The target is the small subunit of 3-isopropylmalate dehydratase from Hyphomicrobiales; the sequence shown may be one domain of it.

Target sequence: MRKIDRLVSPAACLMADNISTDIISPSYLYLRPRSAYATGLFSPWRYNEDGSPNADFPLNQPGMGEAKILVTGPNFGCGSSREIAVWCLQDYGIDCVIGTSFGDIFFENALKSGLVAIKLAEADVERLVSVLQVSDQPVLVVDLTSQTIGMPDATAMPFAMDEFRRTAHIDGLDEIDIILRCLPDIESFQHRAHTETPWLLESTRPAIQS

Starting binder, an antibody Fv with a heavy and a light chain: VH: EVQLVESGGGLIQPGGSLRLSCAASGLILDDYVMSWVRQAPGKGLEWVSVIVDDSNIKYADSVKGRFTISRDNSKNTLYLQMNSLRAEDTAVYYCARLDYGESSWGQGTLVTVSS VL: DIQMTQSPSSLSASVGDRVTITCQASQDILQFLNWYQQKPGKAPKLLIYDADTLQTGVPSRFSGSGSGTDFTFTISSLQPEDIATYYCQQDYKLELTFGQGTRLEIK

Co-folded model of the target and the binder:
Amino acid sequence: MRKIDRLVSPAACLMADNISTDIISPSYLYLRPRSAYATGLFSPWRYNEDGSPNADFPLNQPGMGEAKILVTGPNFGCGSSREIAVWCLQDYGIDCVIGTSFGDIFFENALKSGLVAIKLAEADVERLVSVLQVSDQPVLVVDLTSQTIGMPDATAMPFAMDEFRRTAHIDGLDEIDIILRCLPDIESFQHRAHTETPWLLESTRPAIQS
Amino acid sequence: EVQLVESGGGLIQPGGSLRLSCAASGLILDDYVMSWVRQAPGKGLEWVSVIVDDSNIKYADSVKGRFTISRDNSKNTLYLQMNSLRAEDTAVYYCARLDYGESSWGQGTLVTVSS
Amino acid sequence: DIQMTQSPSSLSASVGDRVTITCQASQDILQFLNWYQQKPGKAPKLLIYDADTLQTGVPSRFSGSGSGTDFTFTISSLQPEDIATYYCQQDYKLELTFGQGTRLEIK
């Protein structure tokens, strides 16, 4: 995945609850080459019926064409499990999504693909949105090293992130790198299984031994 | 050249089961979204099922719970397991790859559900 | 599922006539509408995708238009070999529903 330790970008506010993968990455995209993913992102909302850009959609507003950060309502990425939803966001140019909650599988797929997903308390999201809406330059500084979001009013907001997840983004780990970092733990588990519960191994195929 | 060859059709009694196969050559099934489409004698086309991957499968309401789409990538073969067959399932069944701007169809296999 | 309604269900026309078939979707499908031709005993053939894009090798007398919910398929000058049943089909969702078909005959 791409290394991200510090991200400075305009942030667009798409404040709707339960934005499903049907909205993020409409299922027709499974029938299209990946070159269509950026165009297909949020297509039910991002375009008018005639195919022209919907001027009311947050990413189509002045100054938001290069936004890499999206602030959303709760349960973003709910619905069917789809890696394609994360890929659509990334192919469009979104590197970070901030909200109170995400669909569970969307949240896991975000890590796999290197999309930064940040969970904040409801009050913190409300504060973030209010500061962005009144700012002439709604730019956020997302710093994974310090675990802070720098805001346009010159204040910073702390955020929590699982250490493994944070390190994976900062170091740019892919799925193979994540597996290789778990290898000592797999070997320790195999050793404990052979030593402590050998009867479980007698009825199964041999575990991985390295 | 892409070829899709359906097999496994035949005459079956209501309540019976049948498995259709679609052998593919000239493409690797795992790379594509694959569909089953049926056509009752003298009637129009009806989409039946689609498989994107093991986690992304859709069925028409008329067959949900009775039909199962699957594929075996080692044999490059698509399957349709049809259970609890009804007279209204009588149709020619097509295996199809229906990508953007692409359309590959087999010749179809006839399933007749009759007493 | 998205319901696709074609009109008319059957049509008779003379060689050289302009033929028009309409298709209405039960919801907005943008431009994700395909037109198929099926001759007796044959698998369907894709003529038009994305509502208005002609497939490679398809004669220019065939055309399509529309977006949203209302779509039109046109044969500008009917030829004897155009005897077939024509289907619209949406690929906006993976539930790839077809219209009921329009049977085209020559007078």

Every structure here is a computed model, and whether a mutation helps, hurts or leaves binding alone was also judged by computation, not measured in a lab. Residues are numbered sequentially along each chain.

## Design 1: heavy 100, light 94 and light 96

Y to Q at heavy position 100, L to T at light position 94 and L to N at light position 96. Predicted call: worse. The starting binder stays the best design so far.

Heavy Y100 sits in CDR3, where its backbone hydrogen-bonds with the backbone of target L31 and its side chain packs against target R32. Light L94, in the light CDR3, covers target S27, Y30 and L31, while light L96 only grazes L31. The model can't place the new side chains reliably, so their contacts are unknown. One likely factor is that threonine is smaller and more polar than leucine, a poor swap beside Y30 and L31. The three changes can't be separated.

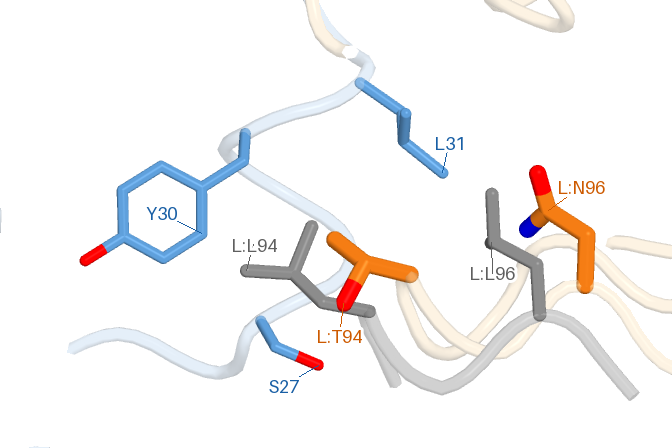
Light L94 to T and light L96 to N, near target S27, Y30 and L31, with old side chains gray, new ones orange and target residues blue. These views use one predicted model apiece and draw its polar contacts as dashes; the text counts only contacts that most of the models share.

## Design 2: light 28, 94 and 96

The variant with D to M at light position 28, L to Y at light position 94 and L to Q at light position 96 is predicted to bind about as well as the best design so far. It isn't carried forward.

Light D28, in CDR1, starts out close to target E49, and both are negatively charged. Methionine removes that clash of charges and packs on target D50 and G51. But the whole binder shifts. Light Y94 keeps only a marginal touch on S27, and light Q96 has no lasting contact. Light Q31 gains a hydrogen bond and packing at target T39, and light F32 reaches A36. Meanwhile heavy V33 leaves Y30, and heavy Y100 loses its backbone bond with L31. The gains and losses may simply offset each other.

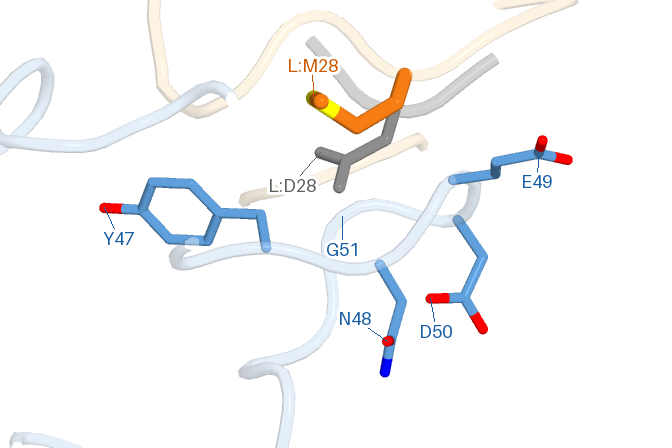
Light D28 to M, with the old binder laid onto the new pose, near target Y47, N48, E49, D50 and G51.

## Design 3: light 32

Carrying F to I at light position 32, the binder is probably stronger than the best design so far. This single mutation is kept.

Light F32, in CDR1, packs on target Y28 and R32. Isoleucine gives up R32 but still covers Y28. Around it, light D50 adds packing on R32 to its existing salt bridge, and light S67, a framework residue, hydrogen-bonds to the backbone of target E49 and G51. A plausible reading is that a smaller hydrophobic side chain is enough for Y28 and leaves its neighbors more room.

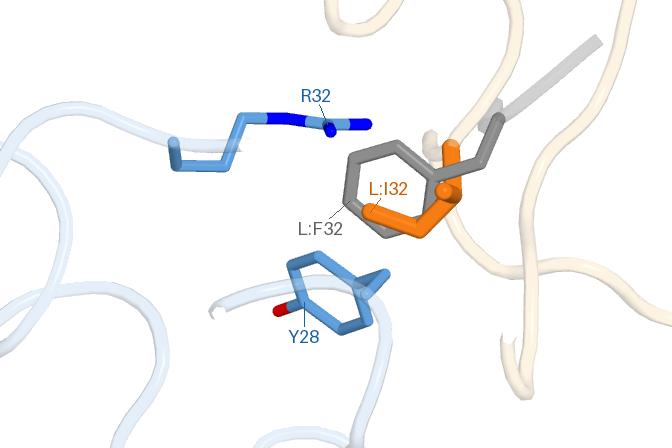
Light F32 to I, near target Y28 and R32.

## Design 4: heavy 56, 99 and 100

The thing to know about combining N to P at heavy position 56, D to Y at heavy position 99 and Y to W at heavy position 100 is that it is predicted to strengthen the interaction with the target. All three are carried forward.

Heavy N56, in CDR2, merely brushes target Y30; proline packs on it. In CDR3, heavy D99 hardly reaches L31, whereas tyrosine packs on L31, R32 and P33 and its side chain hydrogen-bonds to the backbone of R32. Heavy W100 keeps the backbone bond with L31 and packs on R32 and P33. On the light chain, Y92 gains a backbone bond with Y28, and L94 packs on Y30.

There are costs: heavy V33 leaves Y30, light D50 loses its packing on R32, and light S67 loses its bond to G51. The larger aromatic surface in heavy CDR3 probably helps, but the three mutations came together and can't be ranked.

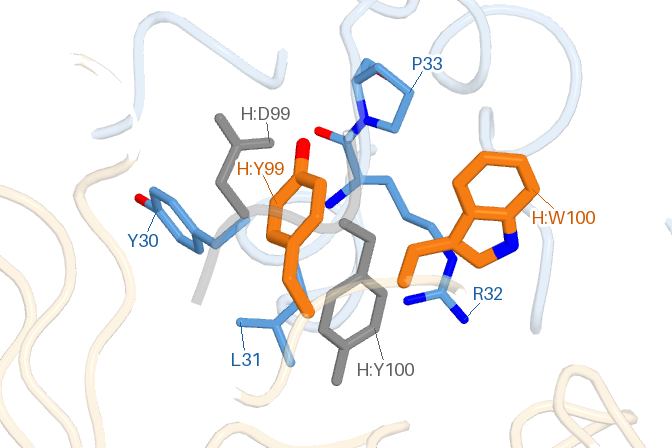
Heavy D99 to Y and heavy Y100 to W, near target Y30, L31, R32 and P33.

## Design 5: heavy 33, heavy 98 and light 94

In the variant with V to L at heavy position 33, L to P at heavy position 98 and L to V at light position 94, the bond with the target is predicted to be far weaker than in the best design so far. It is dropped.

Heavy V33, in CDR1, packs on target L31, which heavy L98 in CDR3 just touches. Light L94 covers S27, Y30 and L31. No trustworthy placement comes out of the model, so the new contacts can't be read. All three replacements are hydrophobic, so loss of greasy character isn't the explanation. Proline's rigidity in CDR3 may matter, but nothing here isolates it.

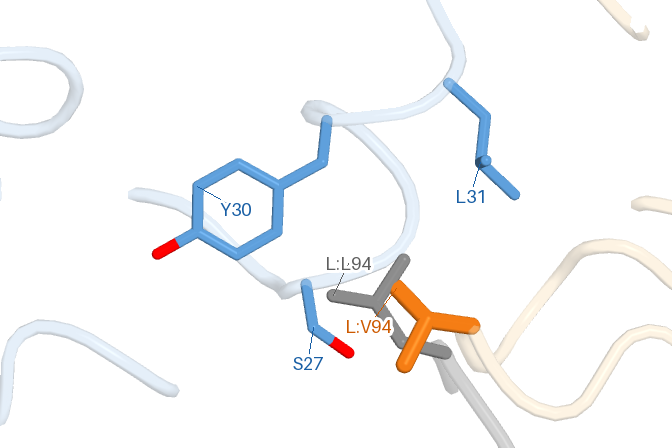
Light L94 to V, near target S27, Y30 and L31.

## Design 6: heavy 33, 56 and 100

V to W at heavy position 33, P to V at heavy position 56 and W to Y at heavy position 100. Predicted call: far worse. The best design so far is unchanged.

Before the change, heavy V33 packs on target L31, heavy P56 on Y30, and heavy W100 on R32 and P33, with its backbone bonded to L31. Once again the model gives no dependable view of the replacements. Tryptophan is much bulkier than valine and may crowd position 33, though the other two mutations could share the blame.

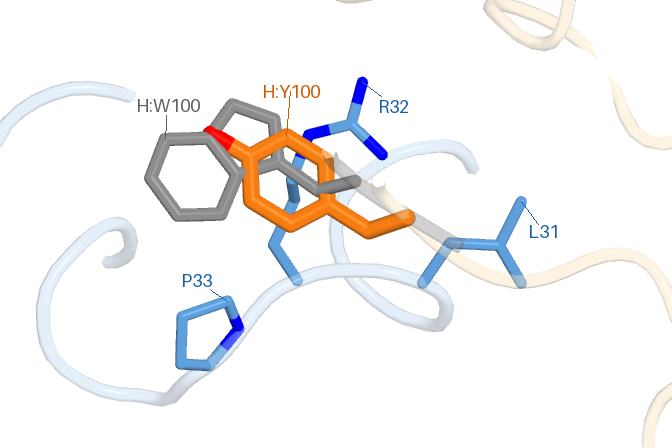
Heavy W100 to Y, near target L31, R32 and P33.

## Design 7: heavy 56, heavy 99 and light 91

The variant with P to N at heavy position 56, Y to D at heavy position 99 and D to E at light position 91 is predicted to be a far weaker binder than the best design so far. None of it is kept.

Two of these mutations restore starting residues. Heavy N56 goes back to grazing Y30, and heavy D99 gives up its packing on R32 and P33 and its hydrogen bond, keeping only a slight touch on L31. Light E91, in CDR3, still packs on L31 but loses the salt bridge that D91 makes with R32, even though the charge is the same. Light L94 also leaves L31. Losing the aromatic ring at position 99 probably contributes, alongside the broken salt bridge.

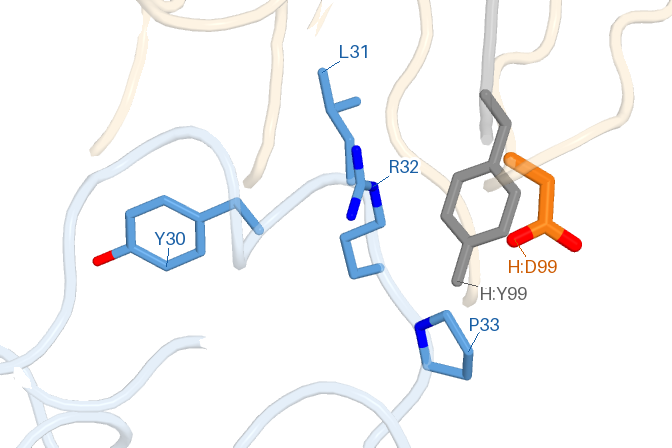
Heavy Y99 to D, near target Y30, L31, R32 and P33.

## Design 8: heavy 58, 101 and 103

Carrying K to R at heavy position 58, G to N at heavy position 101 and S to T at heavy position 103, the binder is probably stronger than the best design so far. All three mutations are carried forward.

Position 58 is in CDR2, and 101 and 103 are in CDR3. None has a steady contact with the target before or after the change. The contacts therefore don't explain this result, and there is no telling which mutation matters.

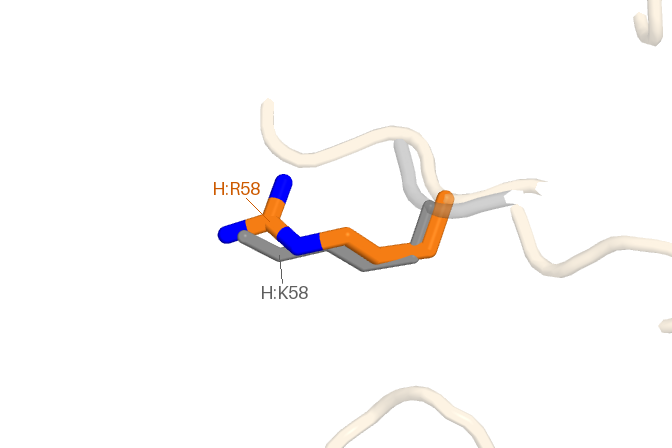
Heavy K58 to R, with no target residue close enough to be drawn.

## Design 9: light 93

The thing to know about K to R at light position 93 is that it is predicted to leave the interaction with the target about as it was. The mutation isn't adopted.

Light K93, in CDR3, lies at the edge of the interface and only grazes target S27. Arginine does the same. Both carry a positive charge, so little changes chemically.

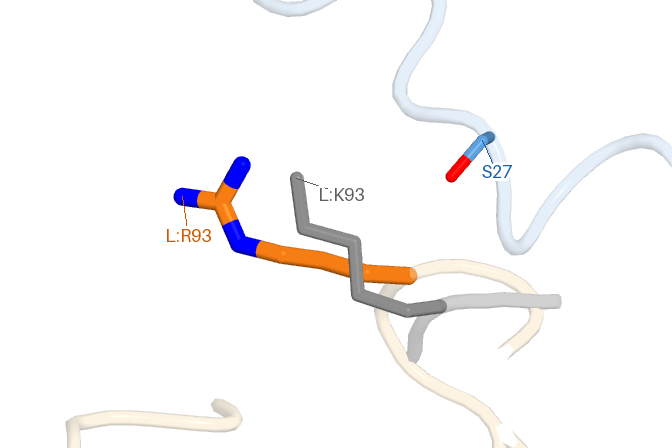
Light K93 to R, near target S27.

## Design 10: light 92

In the variant with Y to K at light position 92, the bond with the target is predicted to be weaker than in the best design so far. Tyrosine stays.

Light Y92, in CDR3, packs on target Y28 and shares a backbone hydrogen bond with it. Lysine still packs there, but the backbone bond is gone, and light L30 loses its packing on S43. Heavy D53 picks up a salt bridge with target R82, and light D28 packs on E49, yet these gains don't appear to compensate. Lysine also lacks an aromatic ring to set against Y28, which probably makes it a poorer partner.

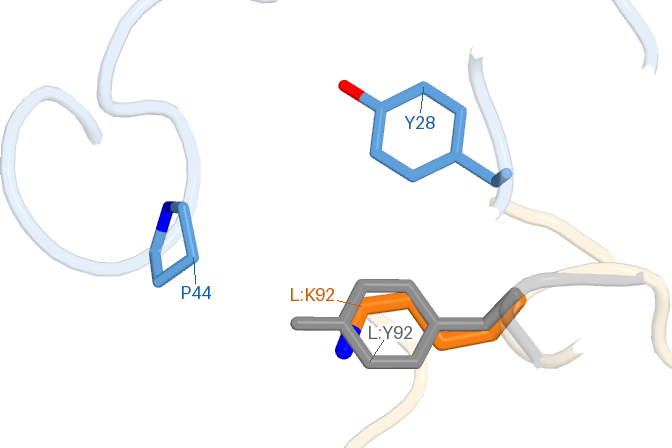
Light Y92 to K, near target Y28 and P44.

## Design 11: light 31

Q to N at light position 31. Predicted call: no real difference. The best design so far keeps its glutamine.

Light Q31, in CDR1, just brushes target G51. Asparagine is shorter and has no steady contact. So little was at stake here that losing it probably costs next to nothing.

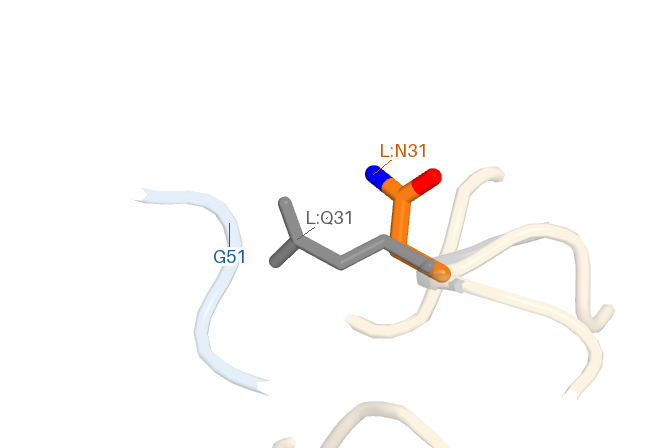
Light Q31 to N, near target G51.

## Design 12: heavy 99, light 28 and light 30

The variant with Y to G at heavy position 99, D to G at light position 28 and L to V at light position 30 is predicted to be a far weaker binder than the best design so far. It is set aside.

Glycine has no side chain to replace heavy Y99's packing on L31, R32 and P33 or its hydrogen bond to R32. Light G28 removes the negative charge near target E49 but makes no steady contact. Light V30 loses L30's packing on S43. Heavy W100's backbone bond with L31 and light S67's bond to E49 disappear as well. The missing tyrosine side chain is a likely contributor, not a proven sole cause.

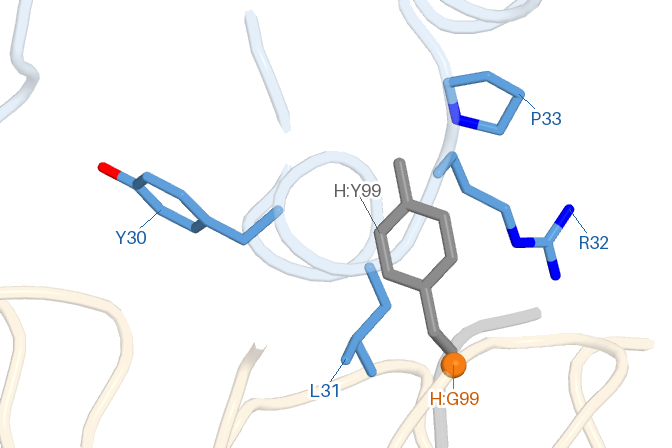
Heavy Y99 to G, near target Y30, L31, R32 and P33.

## Design 13: heavy 52, heavy 99 and light 91

Carrying V to S at heavy position 52, Y to L at heavy position 99 and D to N at light position 91, the binder is probably weaker than the best design so far. The mutations are not kept.

Heavy V52, in CDR2, packs on target Y30; serine doesn't. Heavy L99 barely meets L31, losing the tyrosine's other contacts. Light N91 still packs on L31 but, being uncharged, can't keep the salt bridge with R32. Heavy V33, D54 and S55 now pack on Y30, while light L94 leaves L31 and light S67 leaves D50. The loss of charge pairing at R32 probably hurts, but it isn't isolated.

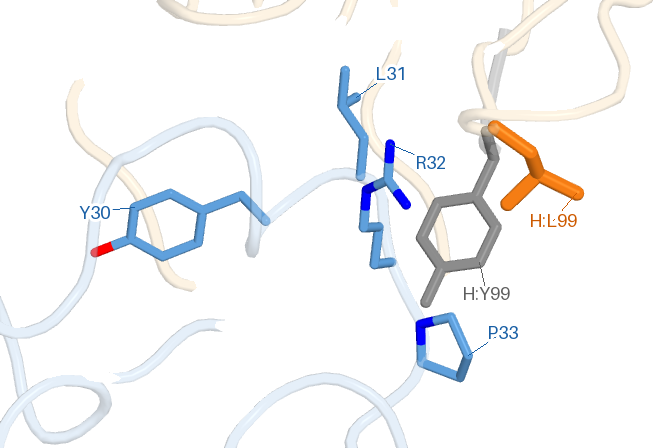
Heavy Y99 to L, near target Y30, L31, R32 and P33.

## Design 14: heavy 99, heavy 100 and light 91

The thing to know about combining Y to R at heavy position 99, W to Y at heavy position 100 and D to E at light position 91 is that it is predicted to weaken the interaction with the target. The best design so far stands.

Heavy R99 barely touches L31. Heavy Y100 keeps its backbone bond with L31 and its packing on R32 but loses P33. Light E91 again packs on L31 without the salt bridge to R32. New contacts at target R82, from heavy D53 and S55, don't seem to make up for this. Arginine also brings positive charge to a region that already holds target R32, which may be unfavorable.

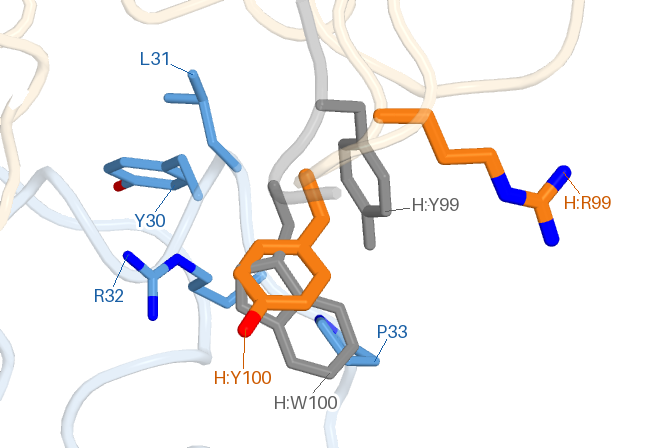
Heavy Y99 to R and heavy W100 to Y, near target Y30, L31, R32 and P33.

## The overall best

The best overall is design 8, which also carries the mutations from designs 3 and 4. It is predicted to bind far better than the starting binder.

Final binder sequence: VH: EVQLVESGGGLIQPGGSLRLSCAASGLILDDYVMSWVRQAPGKGLEWVSVIVDDSPIRYADSVKGRFTISRDNSKNTLYLQMNSLRAEDTAVYYCARLYWNETSWGQGTLVTVSS VL: DIQMTQSPSSLSASVGDRVTITCQASQDILQILNWYQQKPGKAPKLLIYDADTLQTGVPSRFSGSGSGTDFTFTISSLQPEDIATYYCQQDYKLELTFGQGTRLEIK

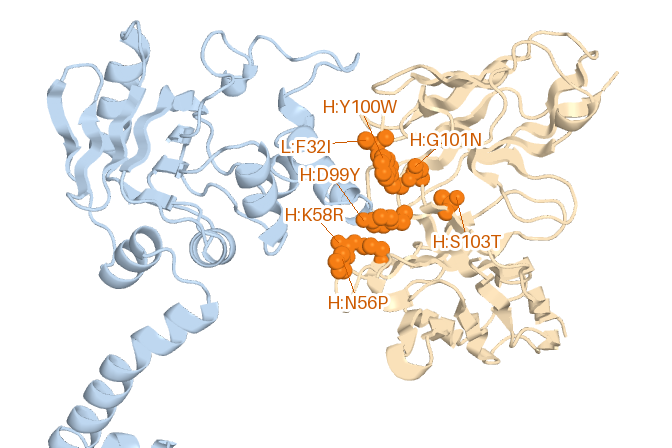
The whole final complex, with the target pale blue, the binder pale orange and the side chains that differ from the start shown as orange spheres.

## What this target wants from a binder

The predictions favor an aromatic heavy CDR3 against target L31, R32 and P33. Tyrosine at heavy 99 is the preferred choice: D, G, L and R all appear in weaker designs, though always with other mutations. Tryptophan at heavy 100 belongs to the best design, but its own contribution is unresolved.

Target R32 calls for negative charge. Light D50 and D91 both form salt bridges with it, and E or N at 91 loses that bridge in the models. Target Y28 favors isoleucine at light 32 and tyrosine at light 92, both supported by single mutations.

Around Y30 and L31, compact hydrophobic residues look suitable: valine at heavy 33 and 52, proline at heavy 56 and leucine at light 94. The evidence is softer here, because their replacements were only tried in combinations. Light 31 and 93 seem tolerant of similar residues. The gain from heavy 58, 101 and 103 is worth keeping, but the contacts offer no rule to draw from it.

What to avoid, on these predictions, is giving up the tyrosine at heavy 99 or the aspartate at light 91, or counting on new contacts at the edge, such as those at R82, to make up for losses in the center.